The target was a WGR domain-containing protein from Chromatiaceae, possibly just one domain of it.

Target sequence: MYRWINDENGRHYQVILTQDLFGTWTLIASWGARDSRHGGAKRTSLPSREAGLARLKEIDRRRRRNGYRLVRGKLPDAESADS

Starting nanobody, numbered sequentially along the chain: QVQLQESGGGLVQAGGSLTLSCAVSGLTFSRSDMGWFRQAPGKEREFVAAIGSSGGRTYYTDSVKGRFTISRDNAKNTVFLQMNSLKPEDTAVYYCAALELVRKISPNEEVFNLYWGQGTQVTVSS

Predicted structure:
Amino acid sequence: MYRWINDENGRHYQVILTQDLFGTWTLIASWGARDSRHGGAKRTSLPSREAGLARLKEIDRRRRRNGYRLVRGKLPDAESADS
Amino acid sequence: QVQLQESGGGLVQAGGSLTLSCAVSGLTFSRSDMGWFRQAPGKEREFVAAIGSSGGRTYYTDSVKGRFTISRDNAKNTVFLQMNSLKPEDTAVYYCAALELVRKISPNEEVFNLYWGQGTQVTVSS
């Protein structure tokens, strides 16, 4: 699980990369305001684990550009992807 | 206003069974994916089970496969979690979650409204 927080507006963003029961790689992103039980989510089906890791790096870059900081999880190194 | 209300939690001995319920109002239940998550003390909230809006697709985390069953009753706007063969490590606050479909962006991307319940405590003693 990966979690980003924007301290300026009190919003959060989470990502889980997992496989469903059929082995399909799925990226589940969720977001909302702090102290709210209402938010949004996006489910993305992916052809591989590597595609999921690439999407995760894209998300981190976009979140950081928009004032978020990573507070949970460690991003995978592109050179350390499974060989 | 969307409301998710969990019930059925409690204290049970190891090997026992419990059924959790989550009554949902204020959304289109028949178009919503439903799920159960849990959070043990000192741990992050983790996925337990999910069921698709059409009722045919179910998903379980590995540690509960064969022991837990998720189901839904669309006439009563209720999702259930049947928990059998309970273990002390199942002790947690269990949360109901609703994913109400907003739109499909592409064949592989779906956007949802996400709603959480207040949680119900499950405690399994040895």

All structures and effects on binding below came from computer prediction, and none was measured.

The first variant made two replacements in the nanobody's CDR3, Ile105Tyr and Leu114Glu. Ile105 had only grazed the target's Lys42, while Leu114 had lain against the target's Gly39 and Gly40, with a backbone hydrogen bond to Gly39. Predicted binding was far weaker than for the starting design, which remained the baseline. No reliable pose emerged. Glycines leave a flat patch of exposed backbone, probably a poor place to bury a charge, though the tyrosine may also have contributed.

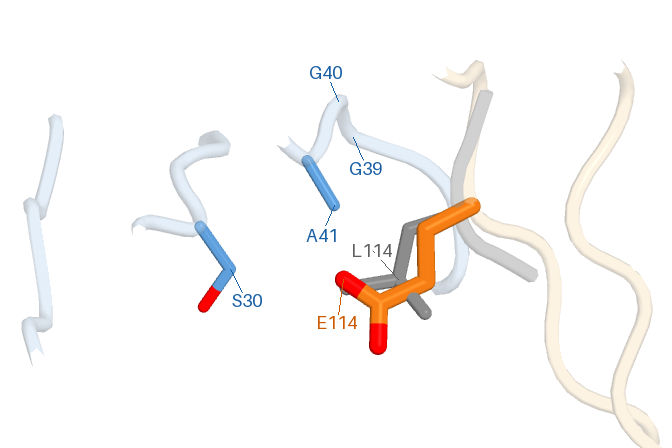
Leu114Glu near the target's Gly39 and Gly40, with the old side chain gray, the new one orange and target residues blue. The close-ups each come from a single predicted structure, whose polar contacts are dashed; the text goes by what most predictions agree on, which may be fewer bonds.

Phe112Val and Tyr115Leu were also in CDR3. Phe112 had packed against the target's Ala41 and Arg43 and hydrogen-bonded to Ala41 through the backbone, and Tyr115 had rested on the target's His38. The variant came out far behind in the prediction. It could not be placed with confidence, perhaps because the smaller aliphatic side chains lacked the broad faces of the rings.

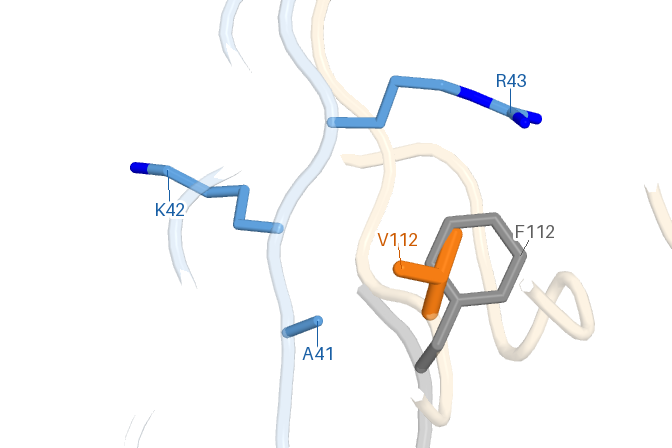
Phe112Val beside the target's Ala41, Lys42 and Arg43.

Phe112Arg and Tyr115Arg replaced the same two rings, which had covered the target's Ala41, Arg43 and His38. This variant was expected to be a much weaker binder and had no dependable pose. The target strand already carried Lys42 and Arg43, with Arg37 close by, so repulsion may have compounded the loss of aromatic packing.

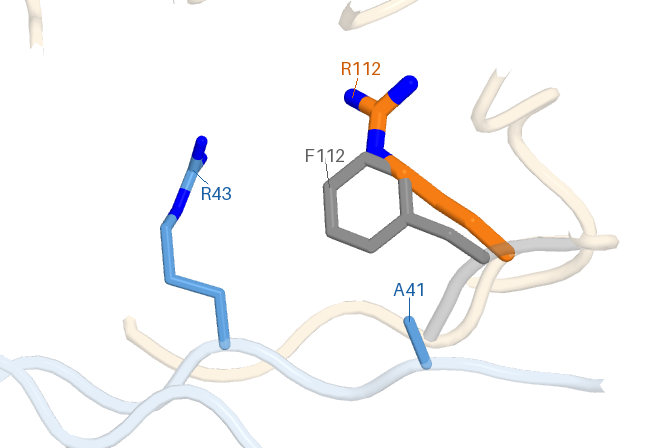
Phe112Arg beside the target's Ala41 and Arg43.

Tyr59His in CDR2 was combined with Glu109Tyr in CDR3. Tyr59 had leaned on the target's Asp20 and Leu21, and Glu109 had formed salt bridges with the target's Lys42 and Arg55 while touching Thr44. In the prediction the pair fell well behind the baseline. The pose became uncertain. Tyrosine cannot supply the charge for those bridges, a plausible cause, although the histidine was not tested separately.

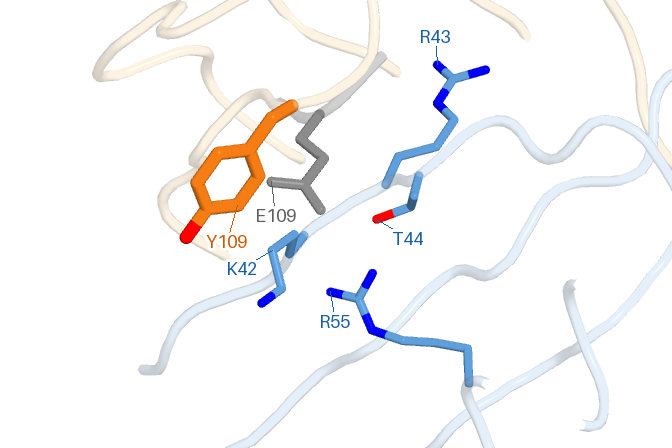
Glu109Tyr among the target's Lys42, Thr44 and Arg55.

Ile105Val and Leu114Lys altered the light touch on the target's Lys42 and the cover over its Gly39 and Gly40. Predicted binding was weaker. No trustworthy pose was found. Since both lysine and glutamate at 114 had accompanied a loss, the glycine patch may have preferred a nonpolar partner, but position 105 had changed each time too.

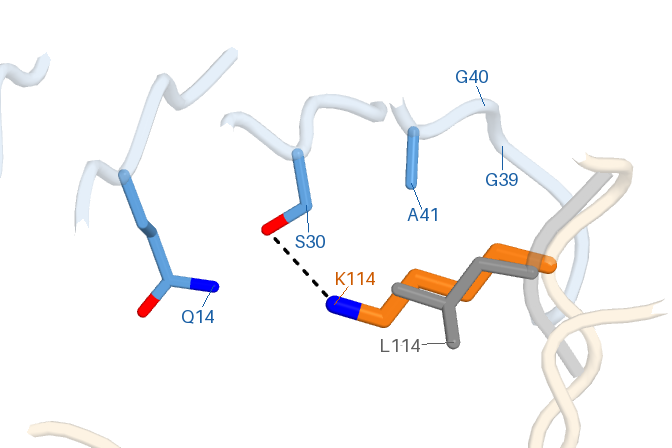
Leu114Lys near the target's Ser30, Gly39 and Gly40.

Tyr59Gly removed the ring that had touched the target's Asp20 and Leu21, and Phe112Leu replaced the one on the target's Ala41 and Arg43. The variant came out behind in the prediction. Leu112 kept the phenylalanine's contacts, but Gly59 scarcely reached Leu21. The binder's Val111 and Leu114 lost their packing on the target's Lys42 and Gly40, respectively, while its Arg57 met the target's Phe22. Thinner packing overall was the likely cost.

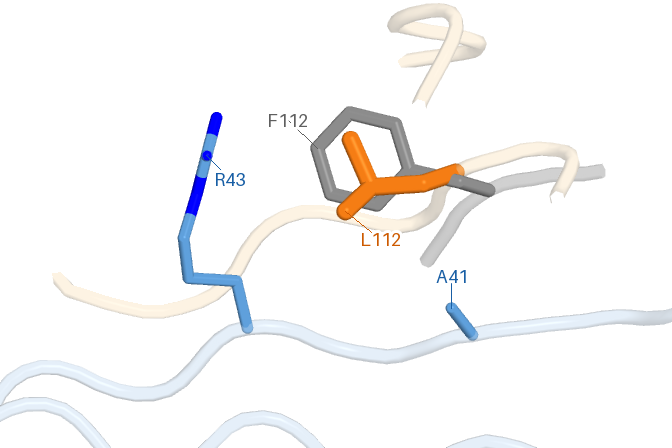
Phe112Leu beside the target's Ala41 and Arg43.

Glu110Arg and Phe112Trp both faced the target's Arg43. Glu110 had held it by a salt bridge and a backbone hydrogen bond, and Phe112 had packed against it and Ala41. A much weaker binder was expected. With no convincing pose, the cause stayed open: Arg110 may have repelled Arg43, or tryptophan may have been too bulky.

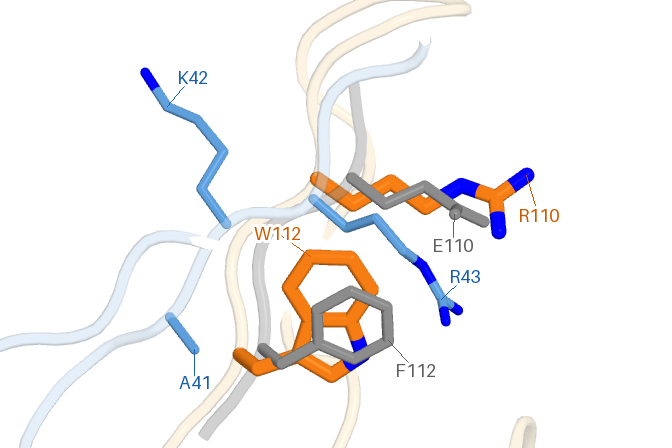
Glu110Arg and Phe112Trp near the target's Ala41, Lys42 and Arg43.

Glu110Val and Val111Leu changed neighbouring CDR3 residues, the first bridged to the target's Arg43 and the second packed on its Lys42. This variant came out ahead in the prediction and became the baseline. Val110 gave up the salt bridge but kept the backbone bond, and Leu111 reached the target's Trp31. The binder's Glu44, Leu99 and Ile105 gained packing on the target's Val71, Ala41 and Lys42, respectively. Valine favors an extended strand and leucine has a longer nonpolar reach, so either could have helped.

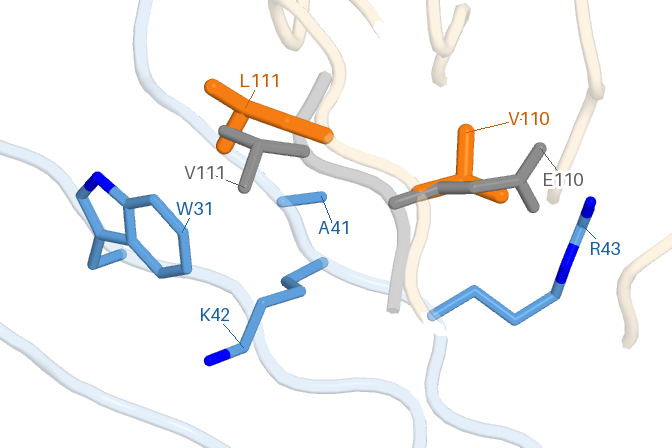
Glu110Val and Val111Leu near the target's Trp31, Lys42 and Arg43.

Gly52Arg in CDR2 was paired with Tyr115Trp. Gly52 had made no steady contact, and Tyr115 had rested on the target's His38. Predicted binding was stronger, and both replacements were carried forward. Trp115 stayed on His38, which gained a hydrogen bond from the binder's Asn113, while Arg52 sat near the like-charged target Arg43. The binder's Glu44, Phe47 and Arg57 lost contacts with the target's Val71, Ile16 and Asp20, respectively. The larger ring may have covered His38 better, but its share could not be separated from the arginine's.

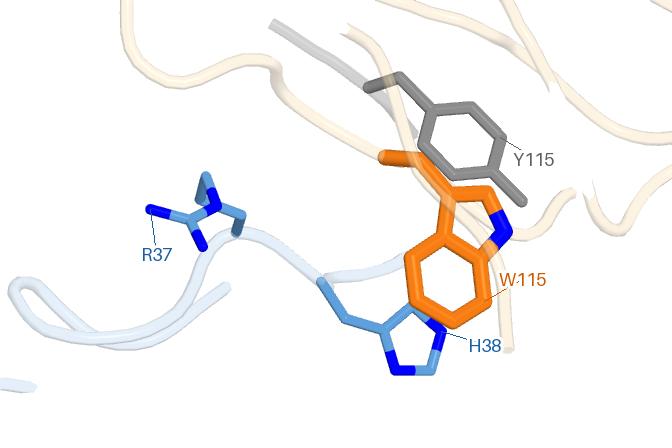
Tyr115Trp beside the target's Arg37 and His38.

Phe112Asn and Leu114Ile replaced the residues lying over the target's Ala41 and Arg43 and over its Gly39 and Gly40. The prediction put this variant far behind the new baseline. It had no reliable pose. Asparagine offers little nonpolar surface, and isoleucine, which branches nearer the backbone than leucine, may have fitted the flat patch poorly.

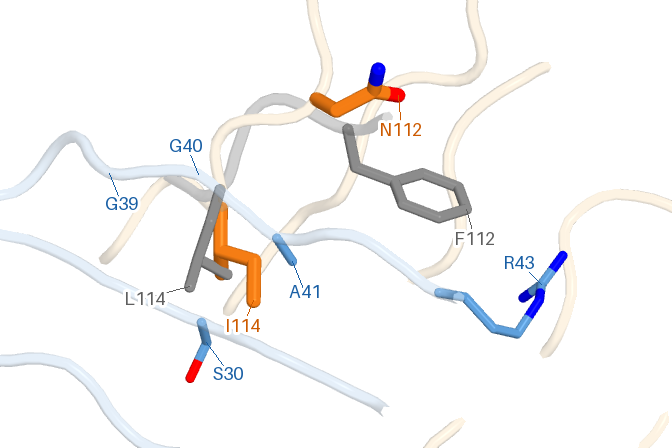
Phe112Asn and Leu114Ile, laid onto the earlier design's pose, near the target's Gly39, Gly40, Ala41 and Arg43.

Gly56Arg and Thr58Arg changed two CDR2 residues that had lacked steady contact with the target. The variant was expected to be a stronger binder and took over as the baseline. Arg56 only brushed the target's Phe22, and Arg58 its Asp20 and Leu21. In the framework, the binder's Phe37 and Phe47 gained packing on the target's Ile16, and its Glu46 formed a salt bridge with the target's Arg72. The arginines' own contacts explained little, so the benefit may have been indirect.

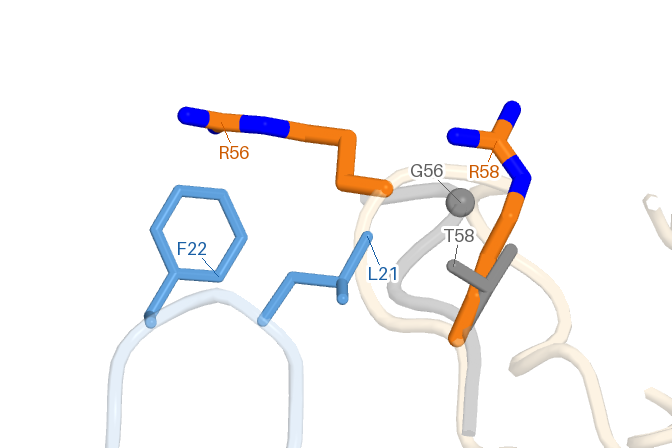
Gly56Arg and Thr58Arg near the target's Leu21 and Phe22, with the old binder laid onto the new pose.

Arg52Glu came with Leu111Tyr. In the baseline, Arg52 had packed against the target's Arg43 despite their shared charge, and Leu111 had packed on the target's Trp31. Predicted binding was much weaker. Glu52 formed a salt bridge with Arg43, Tyr111 stayed on Trp31, and the binder's Asn113 gained packing on the target's His38. However, the binder's Arg57 lost a hydrogen bond to the target's Thr24, and Val110 lost packing on Arg43. These changes hardly explained so large a drop.

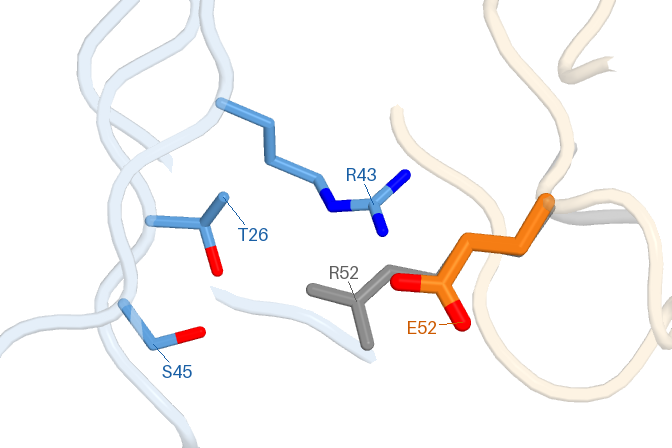
Arg52Glu among the target's Thr26, Arg43 and Ser45.

Arg52Asn and Phe112Tyr replaced two residues that had both packed on the target's Arg43. The variant came out behind in the prediction. Asn52 made no steady contact, and Tyr112 held the target's Ala41 but not Arg43. The binder's Asp33 lost its salt bridge to Arg43, and its Phe37 and Arg57 left the target's Ile16 and Phe22. The shorter side chain or the added hydroxyl may have unsettled the cluster around Arg43.

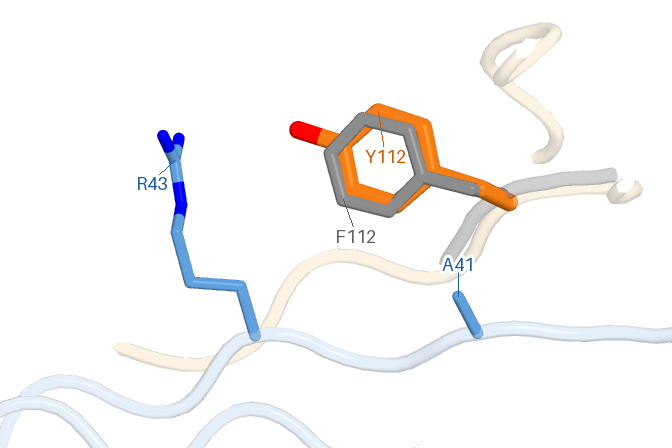
Phe112Tyr beside the target's Ala41 and Arg43.

Asp33Tyr in CDR1 was combined with Val110Gln. Asp33 had formed a salt bridge with the target's Arg43, and Val110 had packed on it and bonded to its backbone. A far weaker binder was expected. Tyr33 barely reached Arg43, and Gln110 kept only the backbone bond. The binder's Arg52, Arg57 and Tyr59 lost contacts with the target's Arg43, Thr24 and Thr26, respectively. Losing both the countercharge and the packing around Arg43 probably mattered.

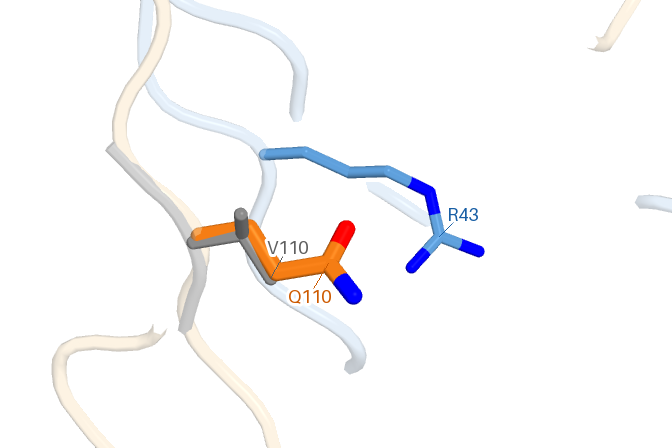
Val110Gln beside the target's Arg43.

Arg57Lys was paired with Leu114His. Arg57, in CDR2, had made a salt bridge to the target's Asp20, packed on its Phe22 and hydrogen-bonded to its Thr24, while Leu114 had covered the target's glycine pair. Predicted binding weakened sharply. Lys57 merely grazed Phe22, whereas His114 kept the leucine's contacts, and the binder's Val110 lost packing on the target's Arg43. This suggested that arginine's flat guanidinium group, able to stack and hydrogen-bond at once, did more than supply charge, though the histidine may have shared the cost.

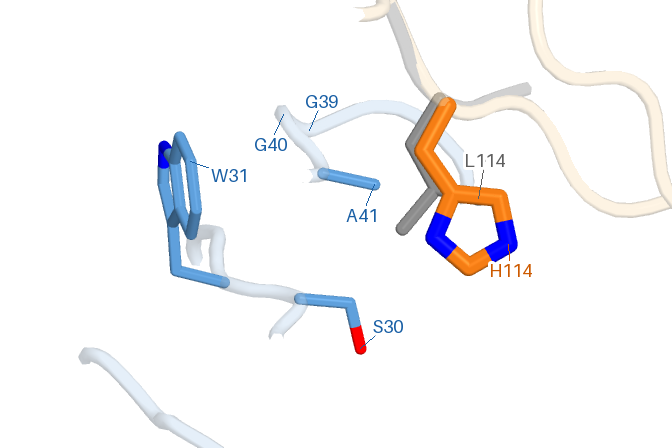
Leu114His near the target's Ser30, Gly39 and Gly40.

Val110Ala and Asn113Phe replaced CDR3 residues that had packed on the target's Arg43 and hydrogen-bonded to its His38, respectively. The variant finished far behind in the prediction. Ala110 retained only the backbone bond, and Phe113 just skimmed the target's Gly39. Alanine was presumably too short to pack there, and a phenyl ring could not replace the amide's hydrogen bond.

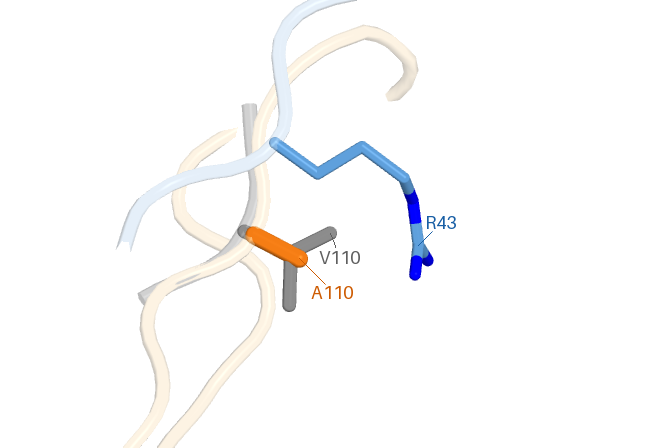
Val110Ala beside the target's Arg43.

Arg52Gly and Val110Glu restored the starting residues at two positions that had been packing on the target's Arg43. Predicted binding was far weaker than the baseline's. Glu110 regained its salt bridge, but neither residue packed on Arg43, and the binder's Phe37, Arg57 and Tyr59 lost contacts with the target's Ile16, Thr24 and Thr26, respectively. Close packing here seemed to be worth more than another opposite charge.

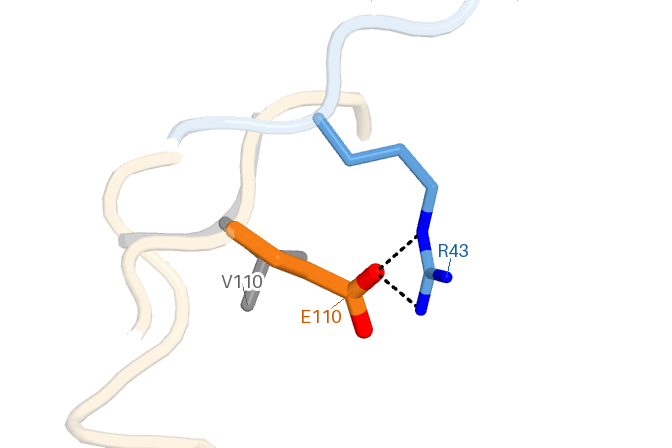
Val110Glu beside the target's Arg43.

Arg56Leu and Arg58Gln replaced the CDR2 arginines that had brushed the target's Phe22, Asp20 and Leu21. Predicted binding was about the same, and the baseline was kept. Leu56 and Gln58 made the same faint contacts, which suggested that positive charge was not needed at either position.

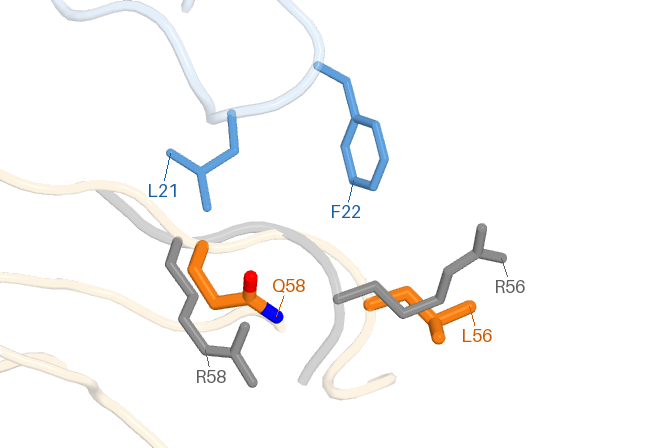
Arg56Leu and Thr58's successor replacement, Arg58Gln, near the target's Leu21 and Phe22.

The best design overall carried Gly52Arg, Gly56Arg, Thr58Arg, Glu110Val, Val111Leu and Tyr115Trp. Its predicted binding was far stronger than the starting design's, and its interface was modelled with confidence.

Final sequence: QVQLQESGGGLVQAGGSLTLSCAVSGLTFSRSDMGWFRQAPGKEREFVAAIRSSGRRRYYTDSVKGRFTISRDNAKNTVFLQMNSLKPEDTAVYYCAALELVRKISPNEVLFNLWWGQGTQVTVSS

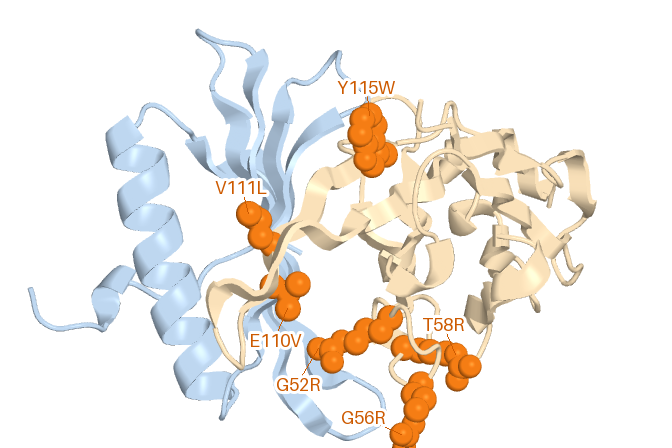
The whole final complex, with the target pale blue, the binder pale orange and side chains that differ from the start as orange spheres.

The predictions favored a binder that ran along the target's Arg37 to Ser45, making backbone hydrogen bonds from positions 108, 110, 112, 114 and 116. On that stretch they favored an acidic residue at 109 for the target's Lys42 and Arg55, leucine at 111 for Trp31, phenylalanine at 112 over Ala41, a hydrogen-bonding amide at 113 and a large aromatic at 115 for His38, and leucine at 114 over the glycines.

The target's Arg43 appeared best served by the binder's Asp33 as a countercharge, with Arg52, Val110 and Phe112 packed around it. The binder's Arg57 and Tyr59 held the target region from Thr18 to Thr26, and framework phenylalanines and glutamates met the target's Ile16, Arg3 and Arg72. Binder positions 56 and 58 accepted uncharged side chains as well as arginine.

Because replacements always came in pairs, each single preference remained an inference. Taken together, the predictions argued against replacing Phe112 or Leu114, removing the acids at 33 and 109, swapping Arg57 for lysine, or giving up close packing around the target's Arg43 to gain a salt bridge.